The target was an LTD domain-containing protein from the rotifer Adineta steineri, and the sequence used here may represent a single domain of it. The binder was a nanobody (VHH) of 118 residues.

Target sequence: MNLLESEDLGPVCIDECLPDGKYSQLANTSAIQDVDLTGWRLLRSVNNAPEISFAMPSNFKLDNRKSVKIYACDEDSERLPCDLVSSNISTWDVGHTIITRLLNDNDEEKAVHIQMIAK

Starting nanobody sequence: QVQLVETGGGLVQPGGSLKLSCAASGSPVNRLILGWYRQAPGKQRELVATMLLKGRTDSEDSVKGRFTISRDNAKNTVYLQMNSLKPEDTAVYYCNAISVYGPVTEYWGQGTQVTVSS

Structure prediction before any mutation:
Amino acid sequence: MNLLESEDLGPVCIDECLPDGKYSQLANTSAIQDVDLTGWRLLRSVNNAPEISFAMPSNFKLDNRKSVKIYACDEDSERLPCDLVSSNISTWDVGHTIITRLLNDNDEEKAVHIQMIAK
Amino acid sequence: QVQLVETGGGLVQPGGSLKLSCAASGSPVNRLILGWYRQAPGKQRELVATMLLKGRTDSEDSVKGRFTISRDNAKNTVYLQMNSLKPEDTAVYYCNAISVYGPVTEYWGQGTQVTVSS
Repeated sequence: MNLLESEDLGPVCIDECLPDGKYSQLANTSAIQDVDLTGWRLLRSVNNAPEISFAMPSNFKLDNRKSVKIYACDEDSERLPCDLVSSNISTWDVGHTIITRLLNDNDEEKAVHIQMIAK
Repeated sequence: QVQLVETGGGLVQPGGSLKLSCAASGSPVNRLILGWYRQAPGKQRELVATMLLKGRTDSEDSVKGRFTISRDNAKNTVYLQMNSLKPEDTAVYYCNAISVYGPVTEYWGQGTQVTVSS
């Protein structure tokens, strides 16, 4: 069983959640609007454990049609200069139930990404 | 708080059919990730079927084509239609829900026994 679903309430979606736990990815799907992600948070629950979270840095804007990877803090990771690294998340984790939520700076849910993987 | 109550279990002959119901309260079922799990004696609980928020479904290979998960948003109820039942389907069946419109939280029903025997 392998099932994937996303839901977005704006142009920013959770684009890629690789099962290896190295990064989460956001994408701005608007052709014309840049989105200010200052104060937004990305939250992940794996196998229904308490959510781990990453807060977007100050003054971070995701330009139209662009994406950003948010890496766990991993010394062996290869990342691009435009990518982000969490200071407090050692892995985004892996498992059979992976739920990632994106909240804006008012704690309003703007996206959810759901992955169910058979054992 | 979401609460889940299963009904519809019982004794059925091989080849028979059974429909399980799971009445939900505390959240609309279309705002929950829905699942049916089963646990046979001496075995680990296993996912049988799941339904995501937009109604996409999948089922475990051993029940594919025989079991169908569905929901009725008006009755706030989740179903498992079980056809062509086999003795190896004997288990306690659990309704499961995961809320994602707030902190991610998992909820379980108390379970209903299904016994497939001559």

Residues are numbered sequentially along each chain, not by an antibody scheme. The site comprised the target's N-terminal stretch from M1 to E7, further strand residues including S45, T97, I99, R101, V112, I114 and M116, and the loop residues N47, N48, E51 and E109. In the starting design, CDR2 lay along the N-terminal stretch, while CDR3 reached from E7 across I99 to N48.

All structures and changes in binding were computed, and none was measured. Each variant was made from, and compared with, the best design at that point, called the parent. Swaps always refer to the nanobody.

## L53P/R56S

Adding L53P/R56S to the binder was predicted to make binding tighter. Both positions lay in CDR2. Proline kept the contact that L53 had made with target I114 but lost its backbone hydrogen bond to E5. R56 had bonded to the backbone of target L4, whereas S56 sat against E5 and bonded to it through both backbone and side chain. Binder G55 also gained a backbone bond to E5, although V100 lost contact with target V112.

Proline restricts the backbone, and a serine hydroxyl suits a nearby carboxylate, so the pair may have settled the loop around E5. Their contributions could not be separated. This variant became the parent.

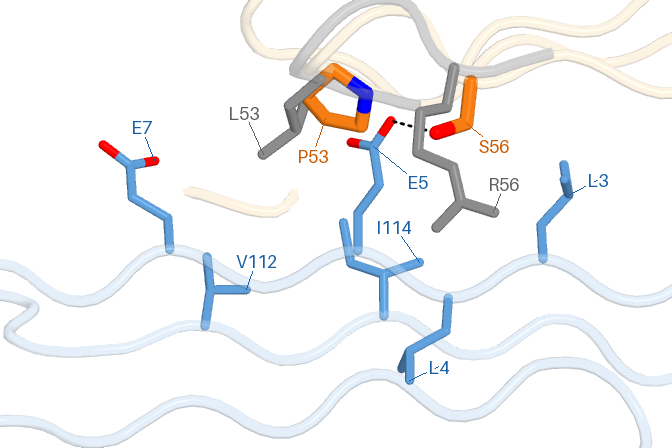
L53P/R56S beside target L4, E5 and I114, with old side chains in gray, new ones in orange and target residues in blue. Dashes in these pictures mark polar contacts in a single prediction; some don't hold up in repeat predictions, and the text doesn't count them.

## L52M

The binder was next changed by L52M, and the predicted result was impaired binding. In CDR2, L52 had rested against target L3, E5, I114 and M116. Methionine kept these neighbours and added L4, but binder G55 and S56 lost their hydrogen bonds to E5. The unbranched, more flexible side chain may have supported the loop less well despite its wider reach. The parent was retained.

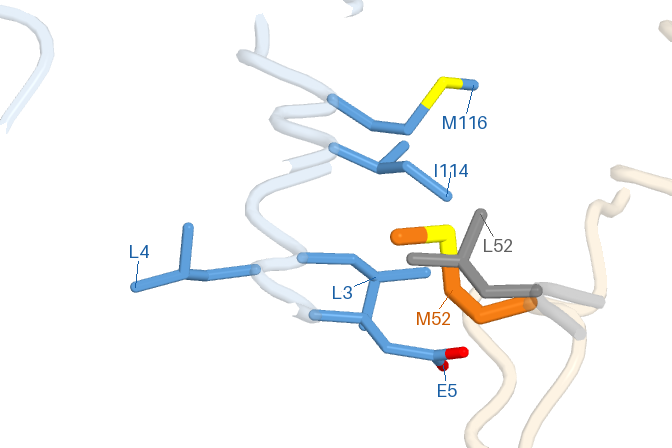
L52M with target L3, L4, E5, I114 and M116.

## T57K

The T57K variant, modelled in complex with the target, appeared to be a stronger binder. This CDR2 position only grazed target L3, whether it held threonine or lysine. The sole contact gained was between binder L52 and target L4. A positive charge might complement the acidic N-terminal stretch, but no salt bridge appeared, and the contacts did not clearly explain the gain. T57K was carried forward.

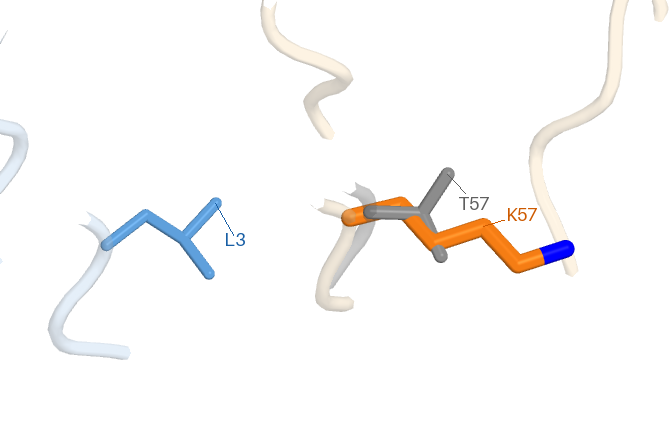
T57K near target L3.

## S59W/G102Q

Once S59W/G102Q was introduced, the predicted interaction weakened. At CDR2 position 59, tryptophan remained as marginal to target M1 as serine had been. In CDR3, G102 had made backbone hydrogen bonds to target R101 and E109, but glutamine hardly reached either. Binder Y101 gained contact with target V112, while L52 lost L4. The missing backbone bonds offered a plausible cause, though a cost from S59W could not be excluded. Neither swap was kept.

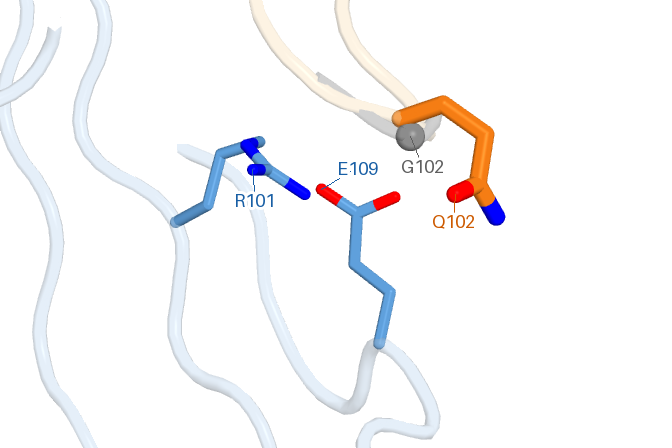
G102Q beside target R101 and E109.

## T50V

Adding T50V was expected to leave binding about the same. Threonine and valine are similar in size and branching, and at this CDR2 position both lay against target M1 and M116. The threonine hydroxyl made no hydrogen bond to the target, so shape probably mattered more than polarity. The parent kept T50.

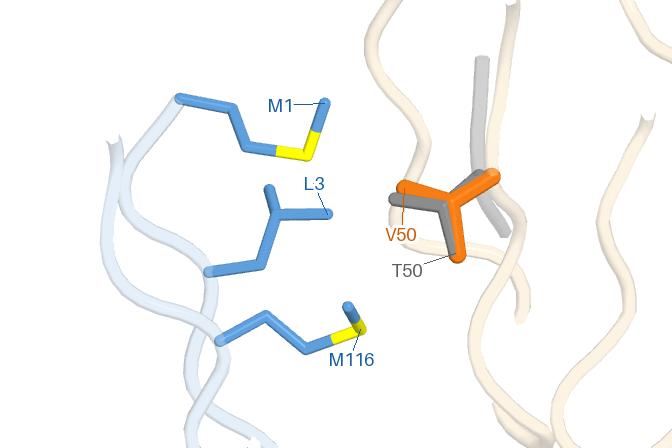
T50V with target M1, L3 and M116.

## I98H

Changing the binder by I98H led to a predicted impairment. In CDR3, I98 had leaned on target N48, and histidine replaced that contact with a hydrogen bond to the same residue. Binder Y101 also gained contact with target V112. A polar group must give up water to bond across an interface, and the new bond may not have repaid that cost and the lost packing. The swap was discarded.

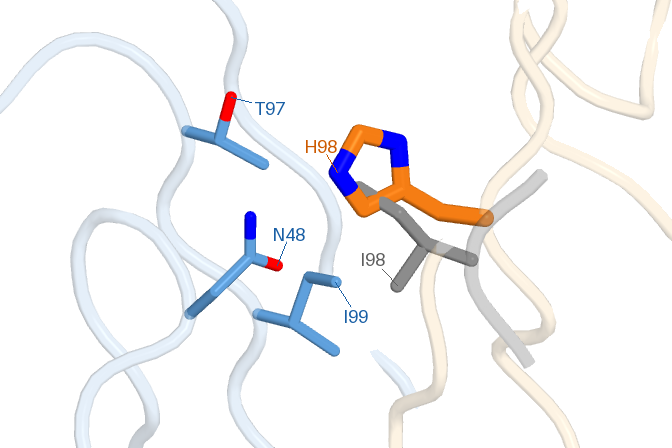
I98H with target N48, T97 and I99.

## P53G

In the modelled complex, the P53G variant was seemingly a weaker binder. Glycine restored a backbone hydrogen bond from position 53 to target E5, but gave up the proline's contact with I114. Binder G55 and S56 also lost their bonds to E5. Removing the ring probably cost both hydrophobic contact and loop rigidity. P53 stayed, although this comparison did not establish its advantage over the original leucine.

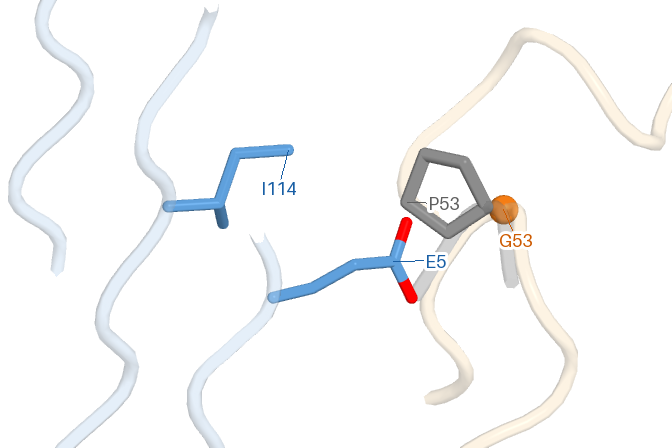
P53G beside target E5 and I114.

## G55T/S56G

With G55T/S56G in place, the computed interaction weakened. Threonine preserved the backbone hydrogen bond from position 55 to target E5. Glycine at 56, however, lost the serine's bonds and close contact with E5 and was left at its fringe. This suggested a role for the serine, but threonine might also have strained a turn suited to glycine. The parent was unchanged.

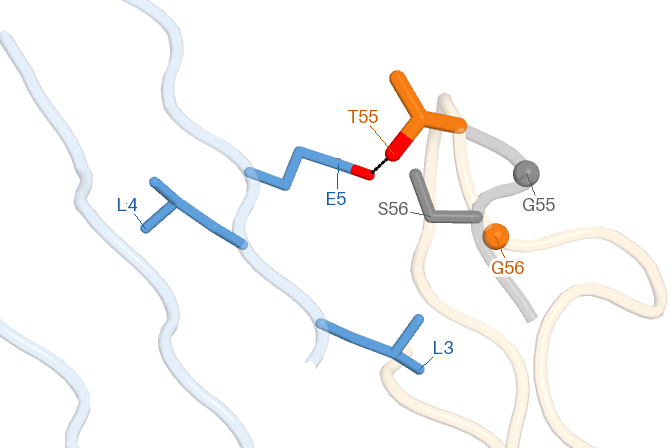
G55T/S56G with target L3, L4 and E5.

## G102F

Adding G102F was predicted to make binding weaker. The phenyl ring lay against target E51 and R101, but the glycine's backbone hydrogen bonds to R101 and E109 disappeared, as did the bond from binder Y101 to target E7. Glutamine had removed the same backbone bonds, so a large side chain, polar or not, seemed to prevent CDR3 from approaching this charged patch in the same way. G102 was retained.

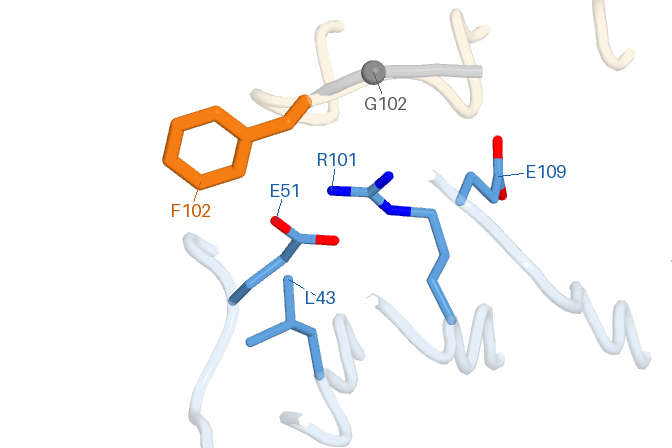
G102F among target E51, R101 and E109.

## L52V

The binder was then altered by L52V, with a predicted decline in binding. Valine still met target L3 and E5 but fell short of L4 and I114. Binder P53 gained contact with E5, while G55 and S56 lost their bonds to it. As the longer methionine had also fared worse, the position appeared to depend on leucine's shape as well as its hydrophobicity. The swap was not adopted.

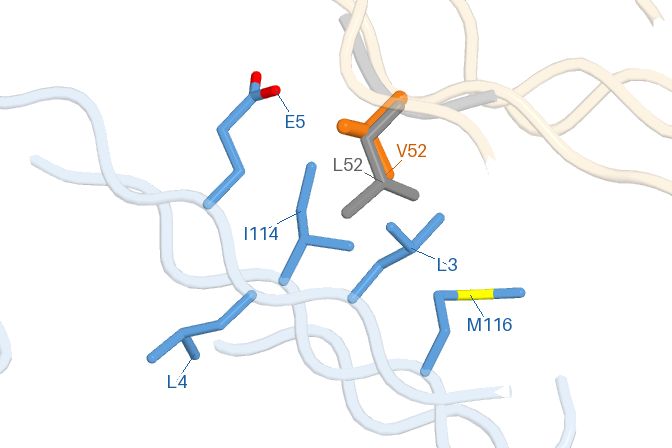
L52V with target L3, L4, E5 and I114.

## I33V/Y101K

The I33V/Y101K variant, modelled with the target, bound about as well as the parent. In CDR1, the shorter valine kept contact with target I114 but lost I99. In CDR3, lysine gave up the tyrosine's hydrogen bond to target E7 and only brushed E109. Either these losses cost little or something offset them, perhaps the lysine's attraction to an acidic surface. The parent remained in use.

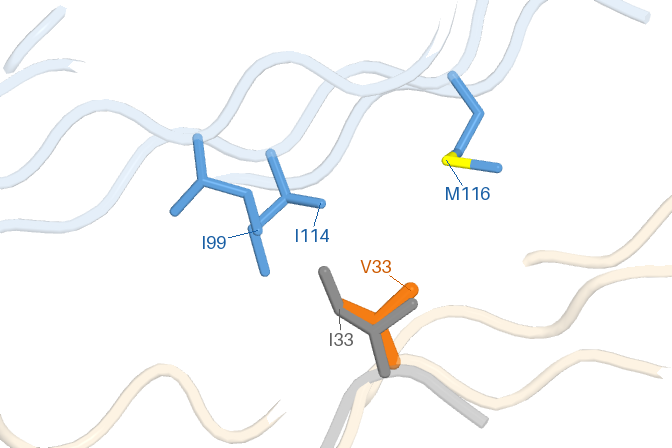
I33V near target I99, I114 and M116.

## L52V/Y101N

When L52V/Y101N was introduced, the predicted interaction weakened sharply. V52 again lost target L4 and I114, and the bonds from G55 and S56 to E5 again disappeared. N101 lost the bond to target E7 and made only slight contact with E109. New contacts from binder I33 to target M116 and from P53 to E5 did not compensate.

The fall exceeded that for L52V alone, suggesting that Y101N added a cost in this background. Because the lysine variant had lost the same E7 bond without a net penalty, that bond alone was an incomplete explanation. Both swaps were dropped.

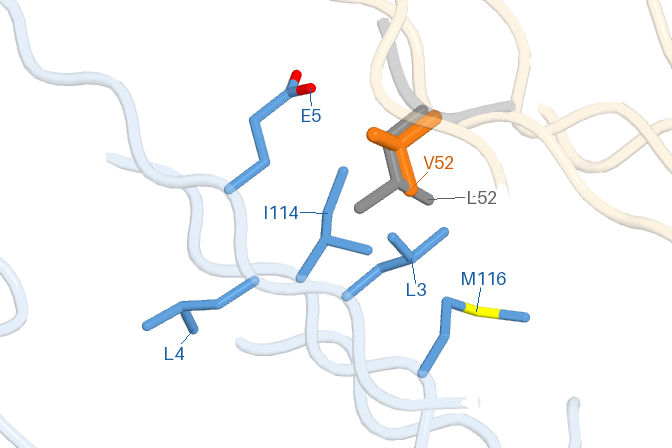
L52V, from the L52V/Y101N variant, with target L3, L4, E5 and I114.

## E106W

Adding E106W was expected to make binding tighter. In CDR3, E106 had touched and hydrogen-bonded to target N48 alone. Tryptophan spread across N47, N48 and T97 and bonded to the backbone of N47. An indole offers a broad face together with an NH donor, which plausibly suited this polar, uncharged patch better than a carboxylate did. The gain came despite lost contacts from binder I98 to target N48 and from K54 to E7. This variant became the parent.

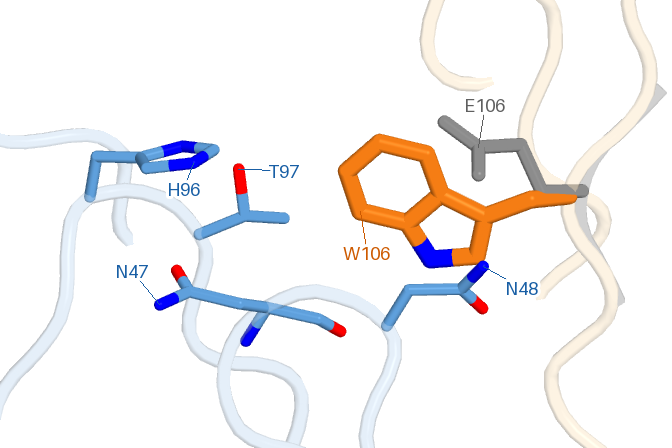
E106W beside target N47, N48 and T97.

## K54H

The binder was changed by K54H, with no net effect on predicted binding. In CDR2, histidine kept the lysine's backbone bond and contact with target E5, lost its bond to the backbone of S6, and reached E7. Binder P53 gained contact with E5, while G55 and S56 lost their bonds to it. The new contacts may have compensated, and the result cautioned against blaming earlier declines on those E5 bonds alone. K54 was kept.

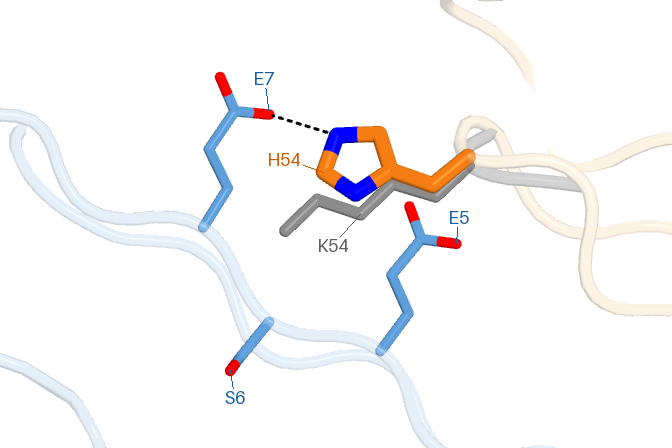
K54H with target E5, S6 and E7.

## L52Q/K57G

Modelled in complex, the L52Q/K57G variant appeared to be a much weaker binder. Glutamine retained contact with target L3, E5 and I114 and bonded to the backbone of L3, but lost L4. Position 57 remained peripheral. Binder S56 no longer nestled against E5, and G102 lost its bond to target E109. Placing an amide among hydrophobic side chains was probably costly, but the variant also exchanged a previously favorable lysine for a flexible glycine, so the loss could not be assigned to one swap. Neither was retained.

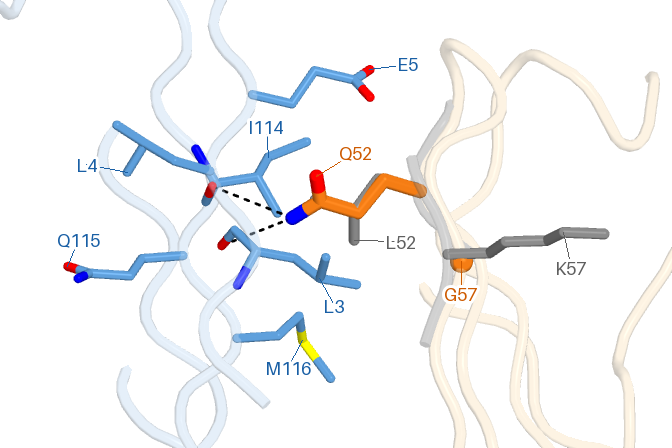
L52Q/K57G with target L3, L4, E5 and I114.

## L52R

Once L52R was introduced, the modelled interaction weakened greatly. Arginine touched target L3, E5, I114 and M116, losing L4 and forming no salt bridge with E5. Binder L47, in the framework, and T50 both lost target M1, and G55 lost its bond to E5. A long, charged side chain probably fitted poorly into this largely hydrophobic space and disturbed the neighbouring contacts. L52 stayed.

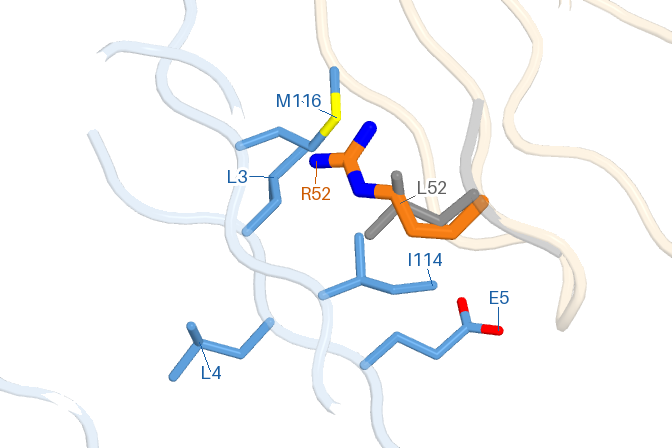
L52R among target L3, E5, I114 and M116.

## V104E

Adding V104E was predicted to make binding weaker. In CDR3, V104 had sat against target S45, E51 and I99. Glutamate kept S45 and I99, exchanged E51 for N48, and hydrogen-bonded to S45 and the N48 backbone. Binder V100 gained contact with target I114, but W106 lost its packing against N47. The new bonds probably did not offset placing a negative charge beside hydrophobic I99 and acidic E51. The swap was discarded.

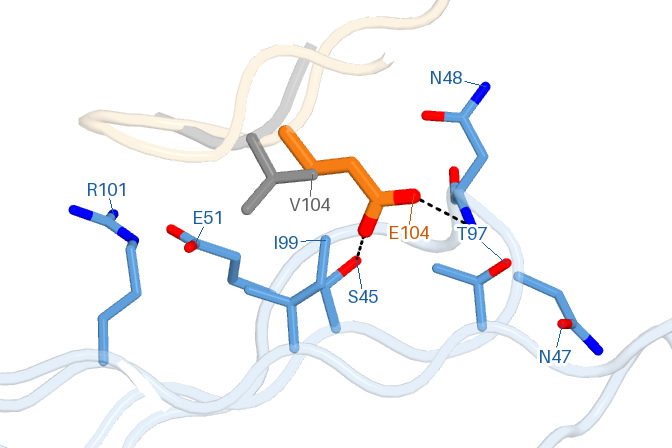
V104E with target S45, N48, E51 and I99.

## The resulting design and the target's preferences

The best design carried L53P/R56S/T57K/E106W. It was predicted to bind far better than the starting nanobody, and its interface was modelled with confidence.

Final nanobody sequence: QVQLVETGGGLVQPGGSLKLSCAASGSPVNRLILGWYRQAPGKQRELVATMLPKGSKDSEDSVKGRFTISRDNAKNTVYLQMNSLKPEDTAVYYCNAISVYGPVTWYWGQGTQVTVSS

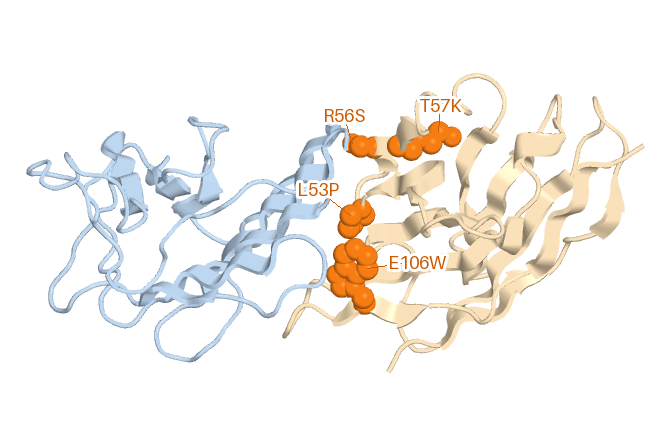
The whole final complex, with the target in pale blue, the binder in pale orange and side chains that differ from the start as orange spheres.

Along the target's N-terminal strand, the predictions favored leucine at binder position 52, seated against target L3, L4, E5 and I114. They also favored the CDR2 loop with P53 against I114, G55 and S56 bonding to E5, and lysine at 57, although the lysine's role remained unexplained. In CDR3, they favored glycine at 102 for backbone bonds to target R101 and E109, compact hydrophobic residues at 98 and 104, and tryptophan at 106 across target N47, N48 and T97. Valine at 50, histidine at 54 and the I33V/Y101K pair were tolerated without benefit.

The predictions argued against shorter, longer or charged replacements for L52, glycine at 53, a bulky side chain at 102, and polar replacements for I98 or V104. On this target, an added hydrogen bond was not enough to improve predicted binding when it came at the expense of a well-fitting hydrophobic side chain.